# Mutating a nanobody against a bacterial peroxiredoxin

A phenylalanine set among aspartates marked the site where this nanobody met its target, a thioredoxin-dependent peroxiredoxin from Gammaproteobacteria.

Target sequence: MINIGDKVENKTVLLTGNKQAHLHDFLDKYLVLYFYPKANTPGCTTESNDFNDLLENFQKLKVNILGASKDTLKRQENFKAKYGFRFDLIADEQEDLCHYFDVIKEKKNYGRTYLGIVRSTFLIDDKGILIHEWRNLRVKNHAQSVLDYISQI

Starting nanobody: QVQLVESGGGLVQAGGSLRLSCAASGRVNSIFAVGWFRQAPGKEREIVGAIRWATGREYYADSVRGRVTISRDYAQNTVYLQMNSLKPEDTAVYYCAASTTAALRLMGKPSFMDYWGQGTQVTVSS

In silico complex, binder last:
């Protein structure tokens, strides 16, 4: 389990555009990596639009944005294209990145238990160190609160 | 979905200056960065410099640092490469290229660019 202060492993990631890269290739002064349960659902769409709306503000602070879910590459590409996101999405279909960040948890729906992504965001610095995390978060004002946090440090 | 057209190449005397243009069209909002590359005869294509599309943040290769400036005209979706104090070793075909992916540490690699212009010849005479 990765903790604040740990160096994030340079995981291989599959991106929209069918590109393979490594997580550390995206480090600027900071990298914001956010996890969402499922592409093209209301909460995930709102969250991704909020990050996209603030993208220039993040870039001025030398912050990159990556979104991730366990959706297939095709679903992530459709999601990005439909809403015009100007950042990449990771298709973590094998769940390697999700398990590494420990965002898969037991969830209940109508009395049934299943495993799913708990909405989370991670802040990684230019040395690959995890410096902050938001777990089990609510979408409302989240992207702005991440921007505000980075502006104060 | 992005088209890039270079212009402004030509013959120039050593010590002279030249300004190259790269006009972008199509889905320009998908562009993360535009880079200028060059390829001399018998050599590999190499980065000259790049500019971040949204912010105008610049990057330059060491071989040209201090002699070139990259800028963007936001109204015209055009990126410029101003080259000063030109030397015969600057003779090359110059290409603009665009990346839609924010893998910052890969921007200098030609293989990571998604769209390429046709190139414009720059010849620097002694």
């Amino acid at each position: 389990m990765i903790n604040i202060g740990d160096k994030v492993e340079n995981k291989t990631v599959l991106l929209t555009g069918n590109k393979q890269a490594h997580l550390h290739d995206f480090l600027d002064k900071y990298l914001v990596l956010y996890f969402y349960p499922k592409a093209n659902t209301p909460g995930c769409t709102t969250e991704s639009n909020d990050f996209n709306d603030l993208l220039e503000n993040f870039q001025k602070l030398k912050v990159n944005i990556l979104g991730a879910s366990k959706d297939t590459l095709k679903r992530q590409e459709n999601f990005k294209a439909k809403y015009g996101f100007r950042f990449d999405l990771i298709a973590d279909e094998q769940e390697d990145l999700c398990h590494y960040f420990d965002v898969i948890k037991e969830k209940k729906n109508y009395g049934r238990t299943y495993l799913g992504i708990v909405r989370s965001t991670f802040l990684i610095d230019d040395k690959g160190i995890l410096i902050h995390e938001w777990r089990n978060l609510r979408v409302k004002n989240h992207a702005q609160s991440v921007l505000d946090y980075i502006s104060q440090i | 979905q992005v088209q890039l057209v270079e212009s402004g190449g030509g013959l120039v005397q050593a010590g002279g200056s030249l300004r190259l243009s790269c006009a972008a069209s199509g889905r320009v909002n998908s562009i993360f960065a535009v880079g200028w590359f060059r390829q001399a005869p018998g050599k590999e294509r190499e980065i000259v410099g790049a500019i971040r599309w949204a912010t105008g943040r610049e990057y330059y290769a060491d071989s040209v640092r201090g002699r070139v400036t990259i800028s963007r005209d936001y109204a015209q979706n055009t990126v410029y490469l101003q080259m000063n104090s030109l030397k015969p070793e600057d003779t090359a075909v110059y290409y603009c290229a665009a990346s839609t992916t924010a893998a910052l540490r890969l921007m200098g690699k030609p293989s990571f660019m998604d769209y390429w212009g046709q190139g414009t010849q720059v010849t620097v005479s002694s």

All structures and shifts in binding came from computation, not experiment. Numbering runs sequentially along each chain, with no antibody scheme.

Initially, the binder's CDR3 lay across target Asp25 and Phe26, while Arg52 and Arg57 in CDR2 paired with target Asp28. Each mutant was built on and compared with the best design so far, called the template.

## 1. T55I and M107L

Binder Thr55 rested against target Gln59, while Met107 had no lasting contact. After both mutations, predicted affinity was higher, and this became the template. Ile55 still met Gln59 and Leu107 found no partner, so the contacts did not reveal which mattered.

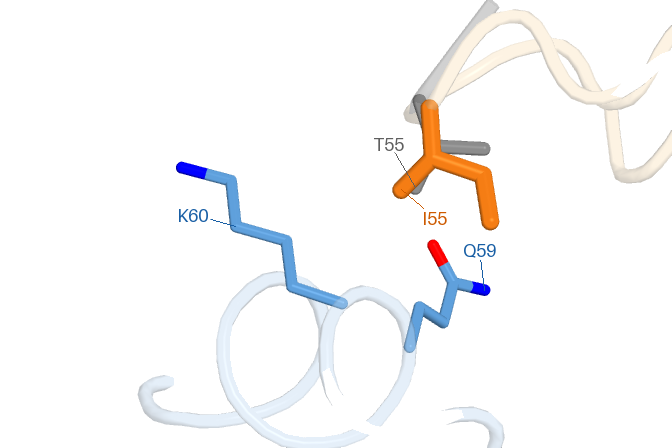
T55I beside target Gln59 and Lys60, with the old side chain gray, the new one orange and target residues blue. Each close-up shows one of several predicted models, with close polar atoms joined by dashes; the text counts only contacts that most of the models share.

## 2. N29Q

Asn29 in CDR1 only grazed target Arg86. With N29Q made, computed binding stayed about level, and the template stood. Gln29 grazed the same residue, although binder Ala102 lost its backbone hydrogen bond to target Asp88.

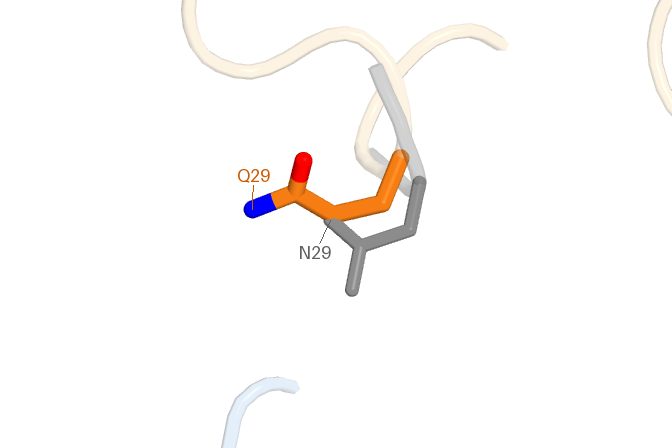
N29Q, with no target residue near enough to draw.

## 3. A54L

Ala54 in CDR2 just reached target Glu56 and Gln59. For the A54L mutant, predicted affinity improved greatly, making it the template. Leu54 nestled against target Leu55, Glu56 and Gln59, probably covering nonpolar surface beyond alanine's reach. Among other gains, binder Arg52 formed a hydrogen bond to Gln59.

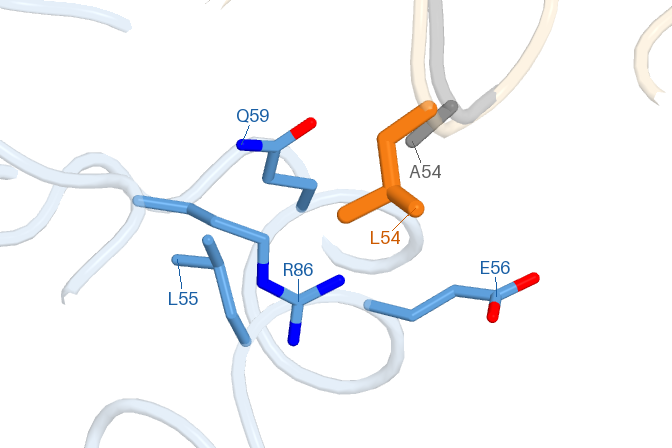
A54L with target Leu55, Glu56, Gln59 and Arg86.

## 4. T101S and A103Y

In CDR3, Thr101 leaned on target Phe26, and Ala103 on Asp25 and Phe26. Once both were mutated, binding was expected to fall far below the template's. The mutant could not be placed reliably on the target, leaving no contacts to interpret.

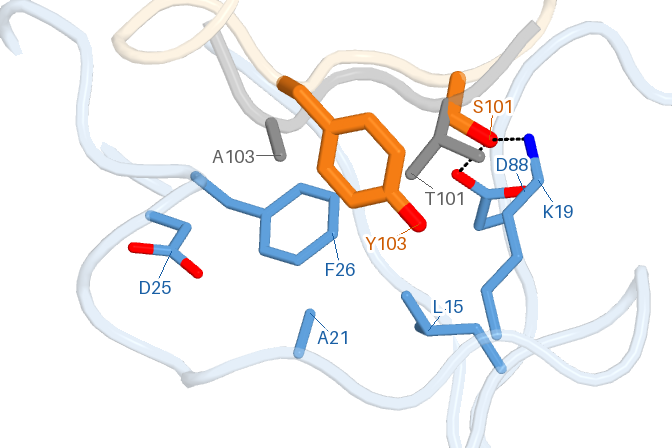
T101S and A103Y with target Lys19, Asp25, Phe26 and Asp88.

## 5. S99V and T101S

Binder Ser99 brushed target Lys19, and Thr101 lay against target Phe26. The double mutation was predicted to leave the nanobody better able to bind, and both were kept.

Val99 still only brushed Lys19, while Ser101 hydrogen-bonded to target Asp88. That bond may have helped, though neither mutation was tried alone. The gain came despite binder Arg105 losing hydrogen bonds to the backbone of target Leu27 and Asp126.

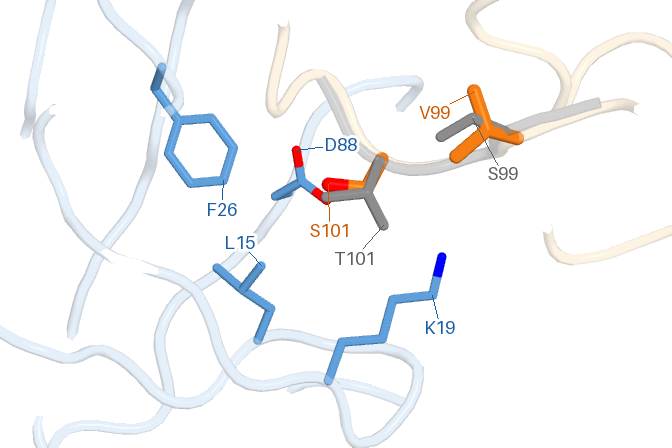
S99V and T101S with target Leu15, Lys19, Phe26 and Asp88.

## 6. N29S and A103Y

Binder Asn29 skimmed target Arg86, and Ala103 sat against target Asp25 and Phe26. Bearing both mutations, the nanobody was modelled to bind less strongly.

It adopted a different pose, with Ser29 making no stable contact. Tyr103 met target Phe26, Asn64, Phe87 and Asp88, and hydrogen-bonded to the backbone of Ile65 and Asp88. The ring may have been too bulky for the original fit.

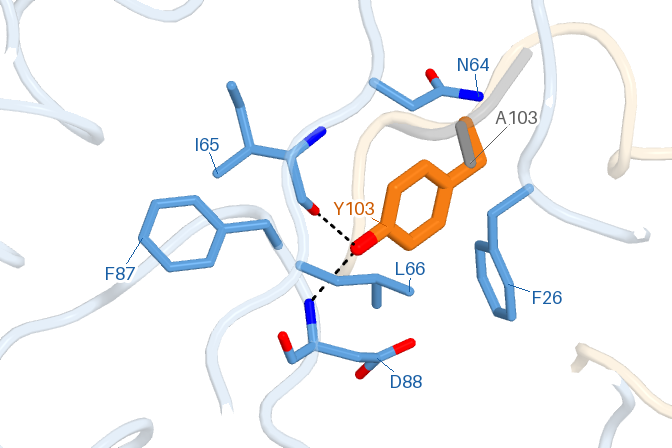
A103Y near target Phe26, Asn64 and Asp88, with the old binder laid onto the new pose.

## 7. A103Y and S111G

Binder Ala103 touched target Asp25 and Phe26, whereas Ser111 had no regular partner. After these mutations, computed affinity was lower. The pose shifted again, with the same tyrosine contacts, and Gly111 grazed target Lys19. The shared A103Y looked the likelier cause.

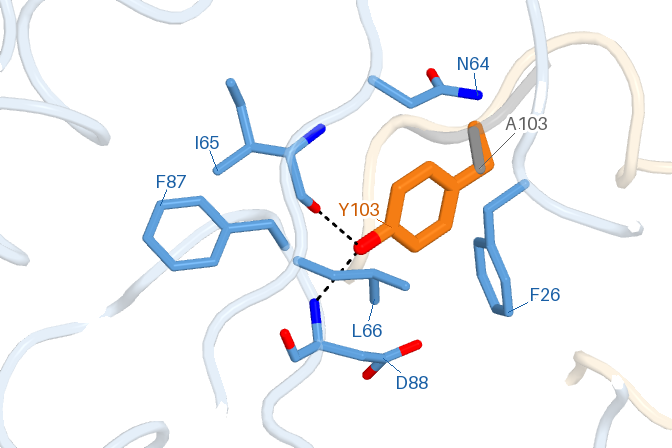
A103Y near target Phe26, Ile65 and Phe87, with the old binder superposed on the new pose.

## 8. A103Y and L104F

Beside binder Ala103 on target Asp25 and Phe26, Leu104 made a main-chain hydrogen bond with Asp25 and leaned on target Asp28. With both mutated, predicted binding went down sharply.

Phe104 kept leucine's contacts, but Tyr103 lay against target Lys19, Ala21 and Phe26. Some hydrogen bonds formed elsewhere, yet the binder's backbone lost those from Ala102 to target Asn64 and Asp88, and from Phe112 to Lys19. Two adjacent rings plausibly crowded the loop.

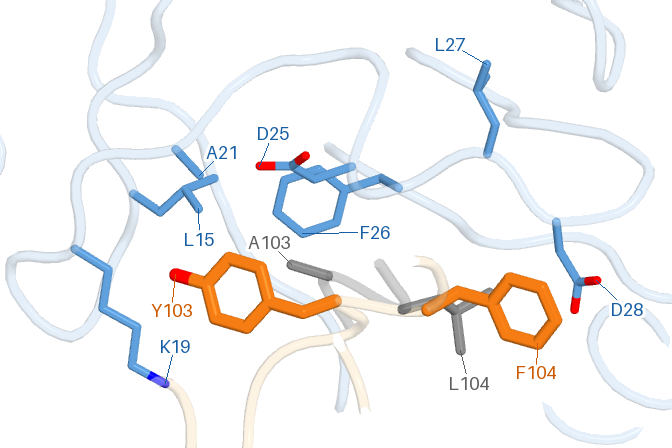
A103Y and L104F with target Lys19, Ala21, Asp25, Phe26 and Asp28.

## 9. V28T and A103Y

Binder Val28 had no persistent contact, while Ala103 rested on target Asp25 and Phe26. For this mutant, predicted affinity declined. Thr28 found no partner either, and Tyr103 made the same contacts as in mutant 6 in an altered pose, again implicating the tyrosine.

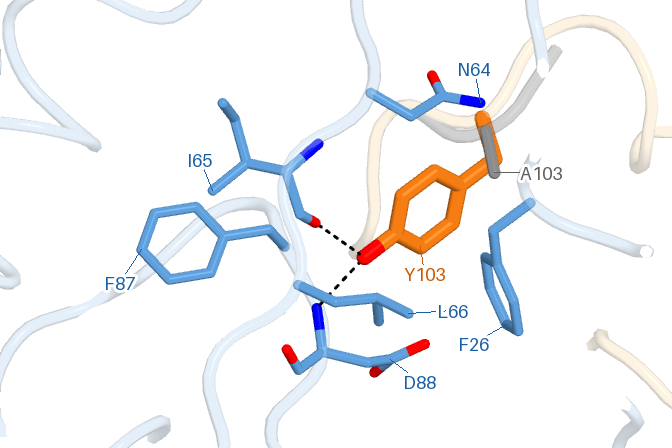
A103Y near target Phe26, Asn64 and Phe87, with the old binder overlaid on the new pose.

## 10. N29S

Binder Asn29 made only glancing contact with target Arg86. Once it became serine, binding was expected to stay roughly level with the template, which was retained. Ser29 touched Arg86 just as lightly, suggesting that it had not driven the loss in mutant 6.

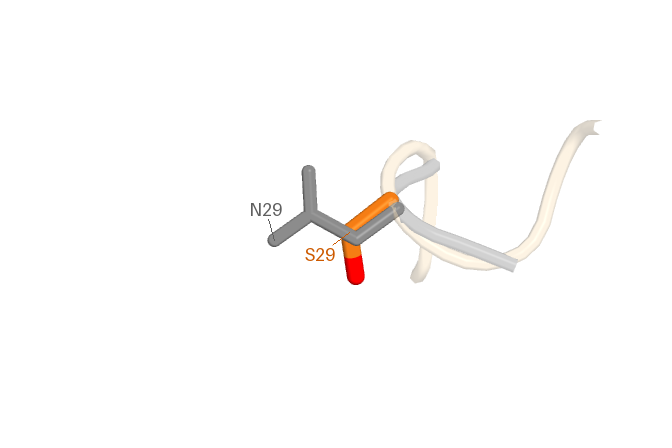
N29S, with no target residue close enough to show.

## 11. R52S and R105I

Binder Arg52 formed a salt bridge with target Asp28 and a hydrogen bond to Gln59. Arg105 lay along target Asp25 and Leu27, bonding backbone to backbone with Asp25. Replacing both was predicted to leave the nanobody far less able to bind.

Ser52 had no stable contact. Ile105 still touched Asp25, but its backbone bond and that of binder Leu104 were gone. Either the lost charge pairing or the loosened loop could have been responsible.

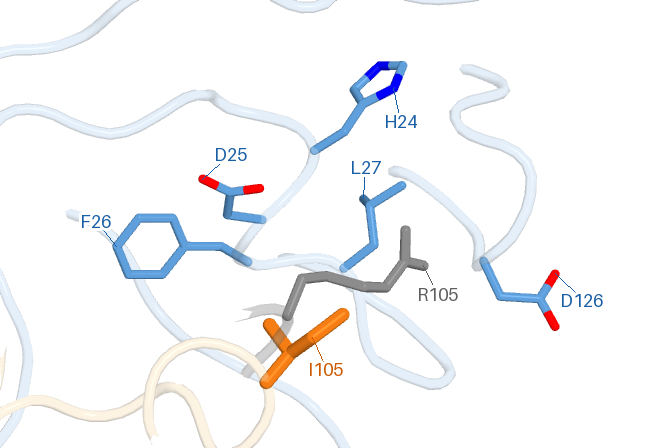
R105I with target His24, Asp25, Phe26, Leu27 and Asp126.

## 12. A103Y

Binder Ala103 was tucked against target Asp25 and Phe26. Bearing A103Y alone, the nanobody was computed to bind less strongly. The pose changed and the tyrosine contacts of mutant 6 returned, so this mutation sufficed for both effects. Its new contacts apparently did not repay giving up the original fit.

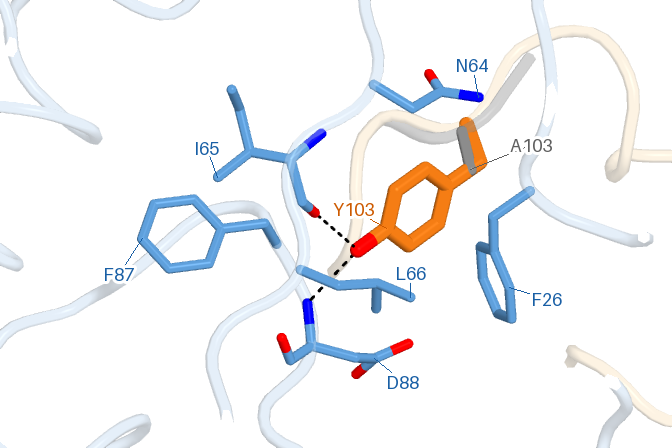
A103Y near target Phe26, Ile65 and Asp88, with the old binder aligned to the new pose.

## 13. L104F

Binder Leu104 bonded to the backbone of target Asp25 and pressed against Asp28. After L104F, predicted affinity was lower. Phe104 kept both interactions and added target Leu27, whose backbone regained its bond to binder Arg105. These contacts did not explain the decline.

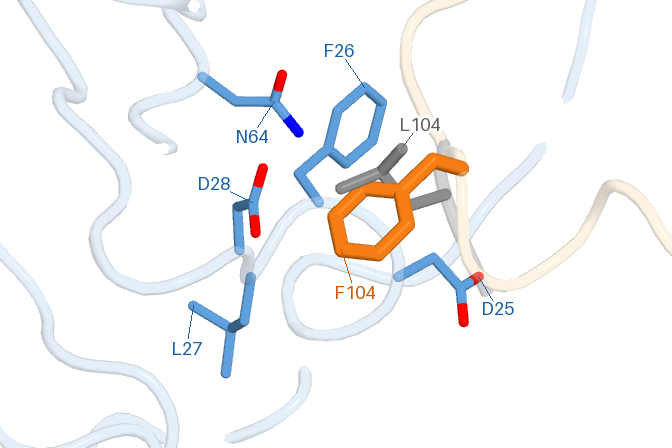
L104F with target Asp25, Phe26, Leu27, Asp28 and Asn64.

## 14. R105Y

Binder Arg105 stretched over target Asp25 and Leu27, with a main-chain bond to Asp25. With R105Y made, modelled binding went down. Tyr105 preserved those contacts, but binder Ala103 no longer rested on Asp25. Removing a positive charge beside target aspartates may also have hurt.

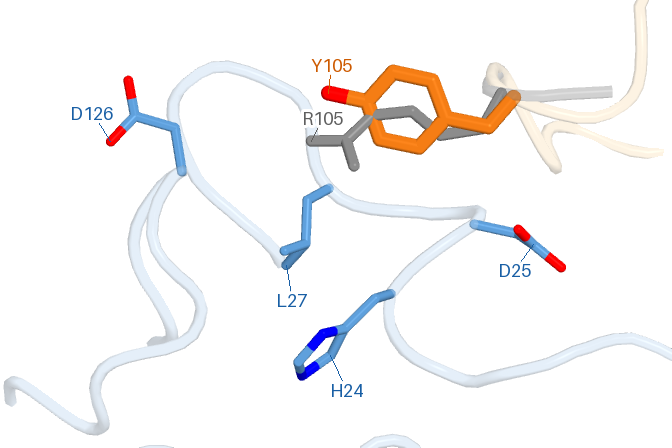
R105Y with target His24, Asp25, Leu27 and Asp126.

## 15. I55V and L104F

Binder Ile55 touched target Gln59, while Leu104 engaged target Asp25 and Asp28. For this mutant, predicted affinity held about steady, and the template stayed.

Val55 added target Lys60 and Phe104 added target Phe26 and Leu27, while binder Arg52 lost its bond to Gln59. Since L104F alone had fared worse, valine may have offset its cost.

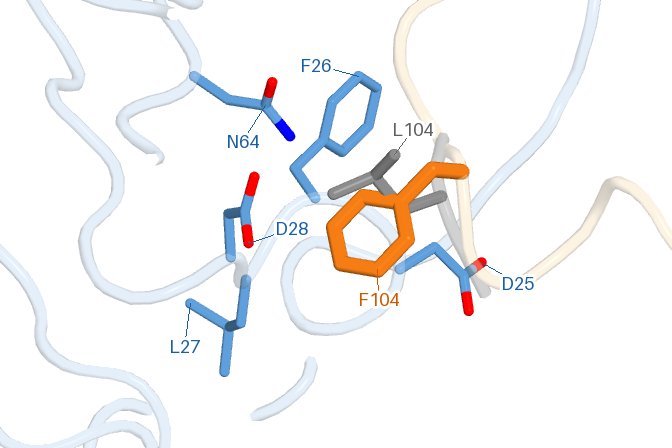
L104F beside target Asp25, Phe26, Leu27 and Asp28.

## 16. R52L and A103F

Binder Arg52 held target Asp28 and Gln59, and Ala103 abutted target Asp25 and Phe26. Once both were replaced, binding was expected to decrease greatly relative to the template.

Leu52 lost both partners. Phe103 lay against target Leu15, Lys19, Ala21 and Phe26, while binder Phe112 let go of Lys19. The missing salt bridge and the added bulk probably both contributed.

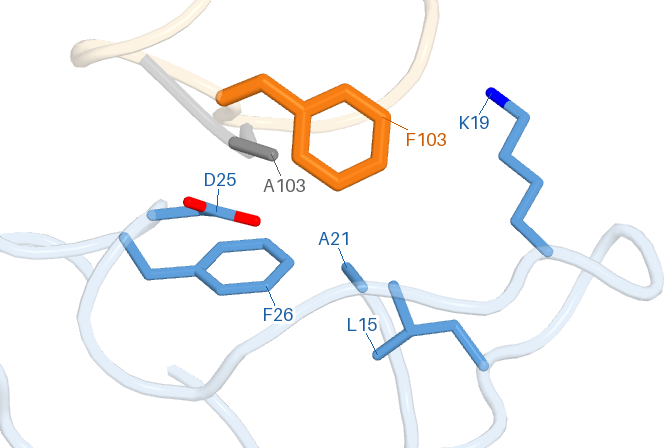
A103F with target Leu15, Lys19, Ala21, Asp25 and Phe26.

## 17. I55L and R105G

Binder Ile55 leaned on target Gln59, and Arg105 on target Asp25 and Leu27. These mutations were predicted to leave the nanobody much less able to bind.

Leu55 still met Gln59, but Gly105 kept only the backbone bond to Asp25. Binder Leu54 also parted from target Leu55, and binder Ala103 from Asp25. Glycine's flexibility and missing side chain were plausible causes, though I55L could have shared the blame.

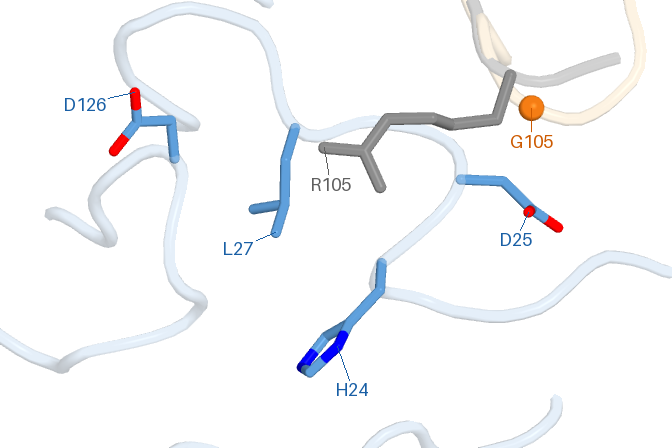
R105G with target His24, Asp25, Leu27 and Asp126.

## What this target wants from a binder

The best design was mutant 5, carrying A54L, T55I, S99V, T101S and M107L. Its predicted binding was far better than the starting nanobody's.

Final sequence: QVQLVESGGGLVQAGGSLRLSCAASGRVNSIFAVGWFRQAPGKEREIVGAIRWLIGREYYADSVRGRVTISRDYAQNTVYLQMNSLKPEDTAVYYCAAVTSAALRLLGKPSFMDYWGQGTQVTVSS

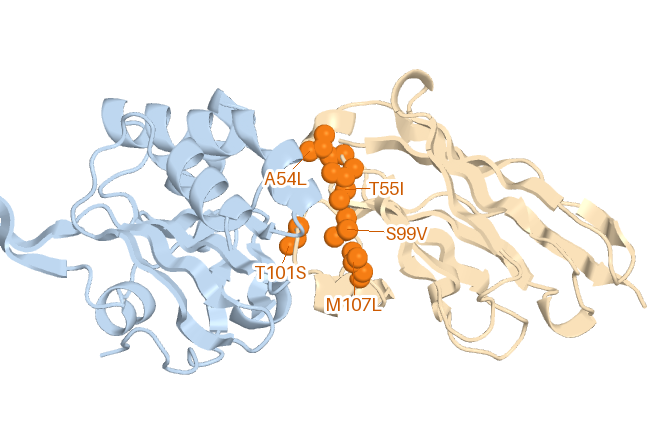
The final complex, with the target pale blue, the binder pale orange and side chains changed from the start as orange spheres.

In CDR2, the predictions favored leucine at 54 against target Leu55, Glu56 and Gln59, the only gain traced to a single mutation. Isoleucine suited position 55, while Arg52 and Arg57 supplied positive charge for target Asp28.

In CDR3, they favored small residues at 101 to 103: serine bonding to target Asp88, an alanine backbone bonding to Asn64 and Asp88, and alanine against Phe26. Leucine at 104 and arginine at 105 paired their backbones with target Asp25, while binder Phe112 and Asp114 held target Lys19. Binder position 29 mattered little.

The changes to avoid were an aromatic ring at 103, phenylalanine alone at 104, replacing Arg105 and probably replacing Arg52, which was only mutated in combination. Extra bulk paid off in these predictions at 54, where a small side chain fell short of the surface, but not at 103, where one already fitted.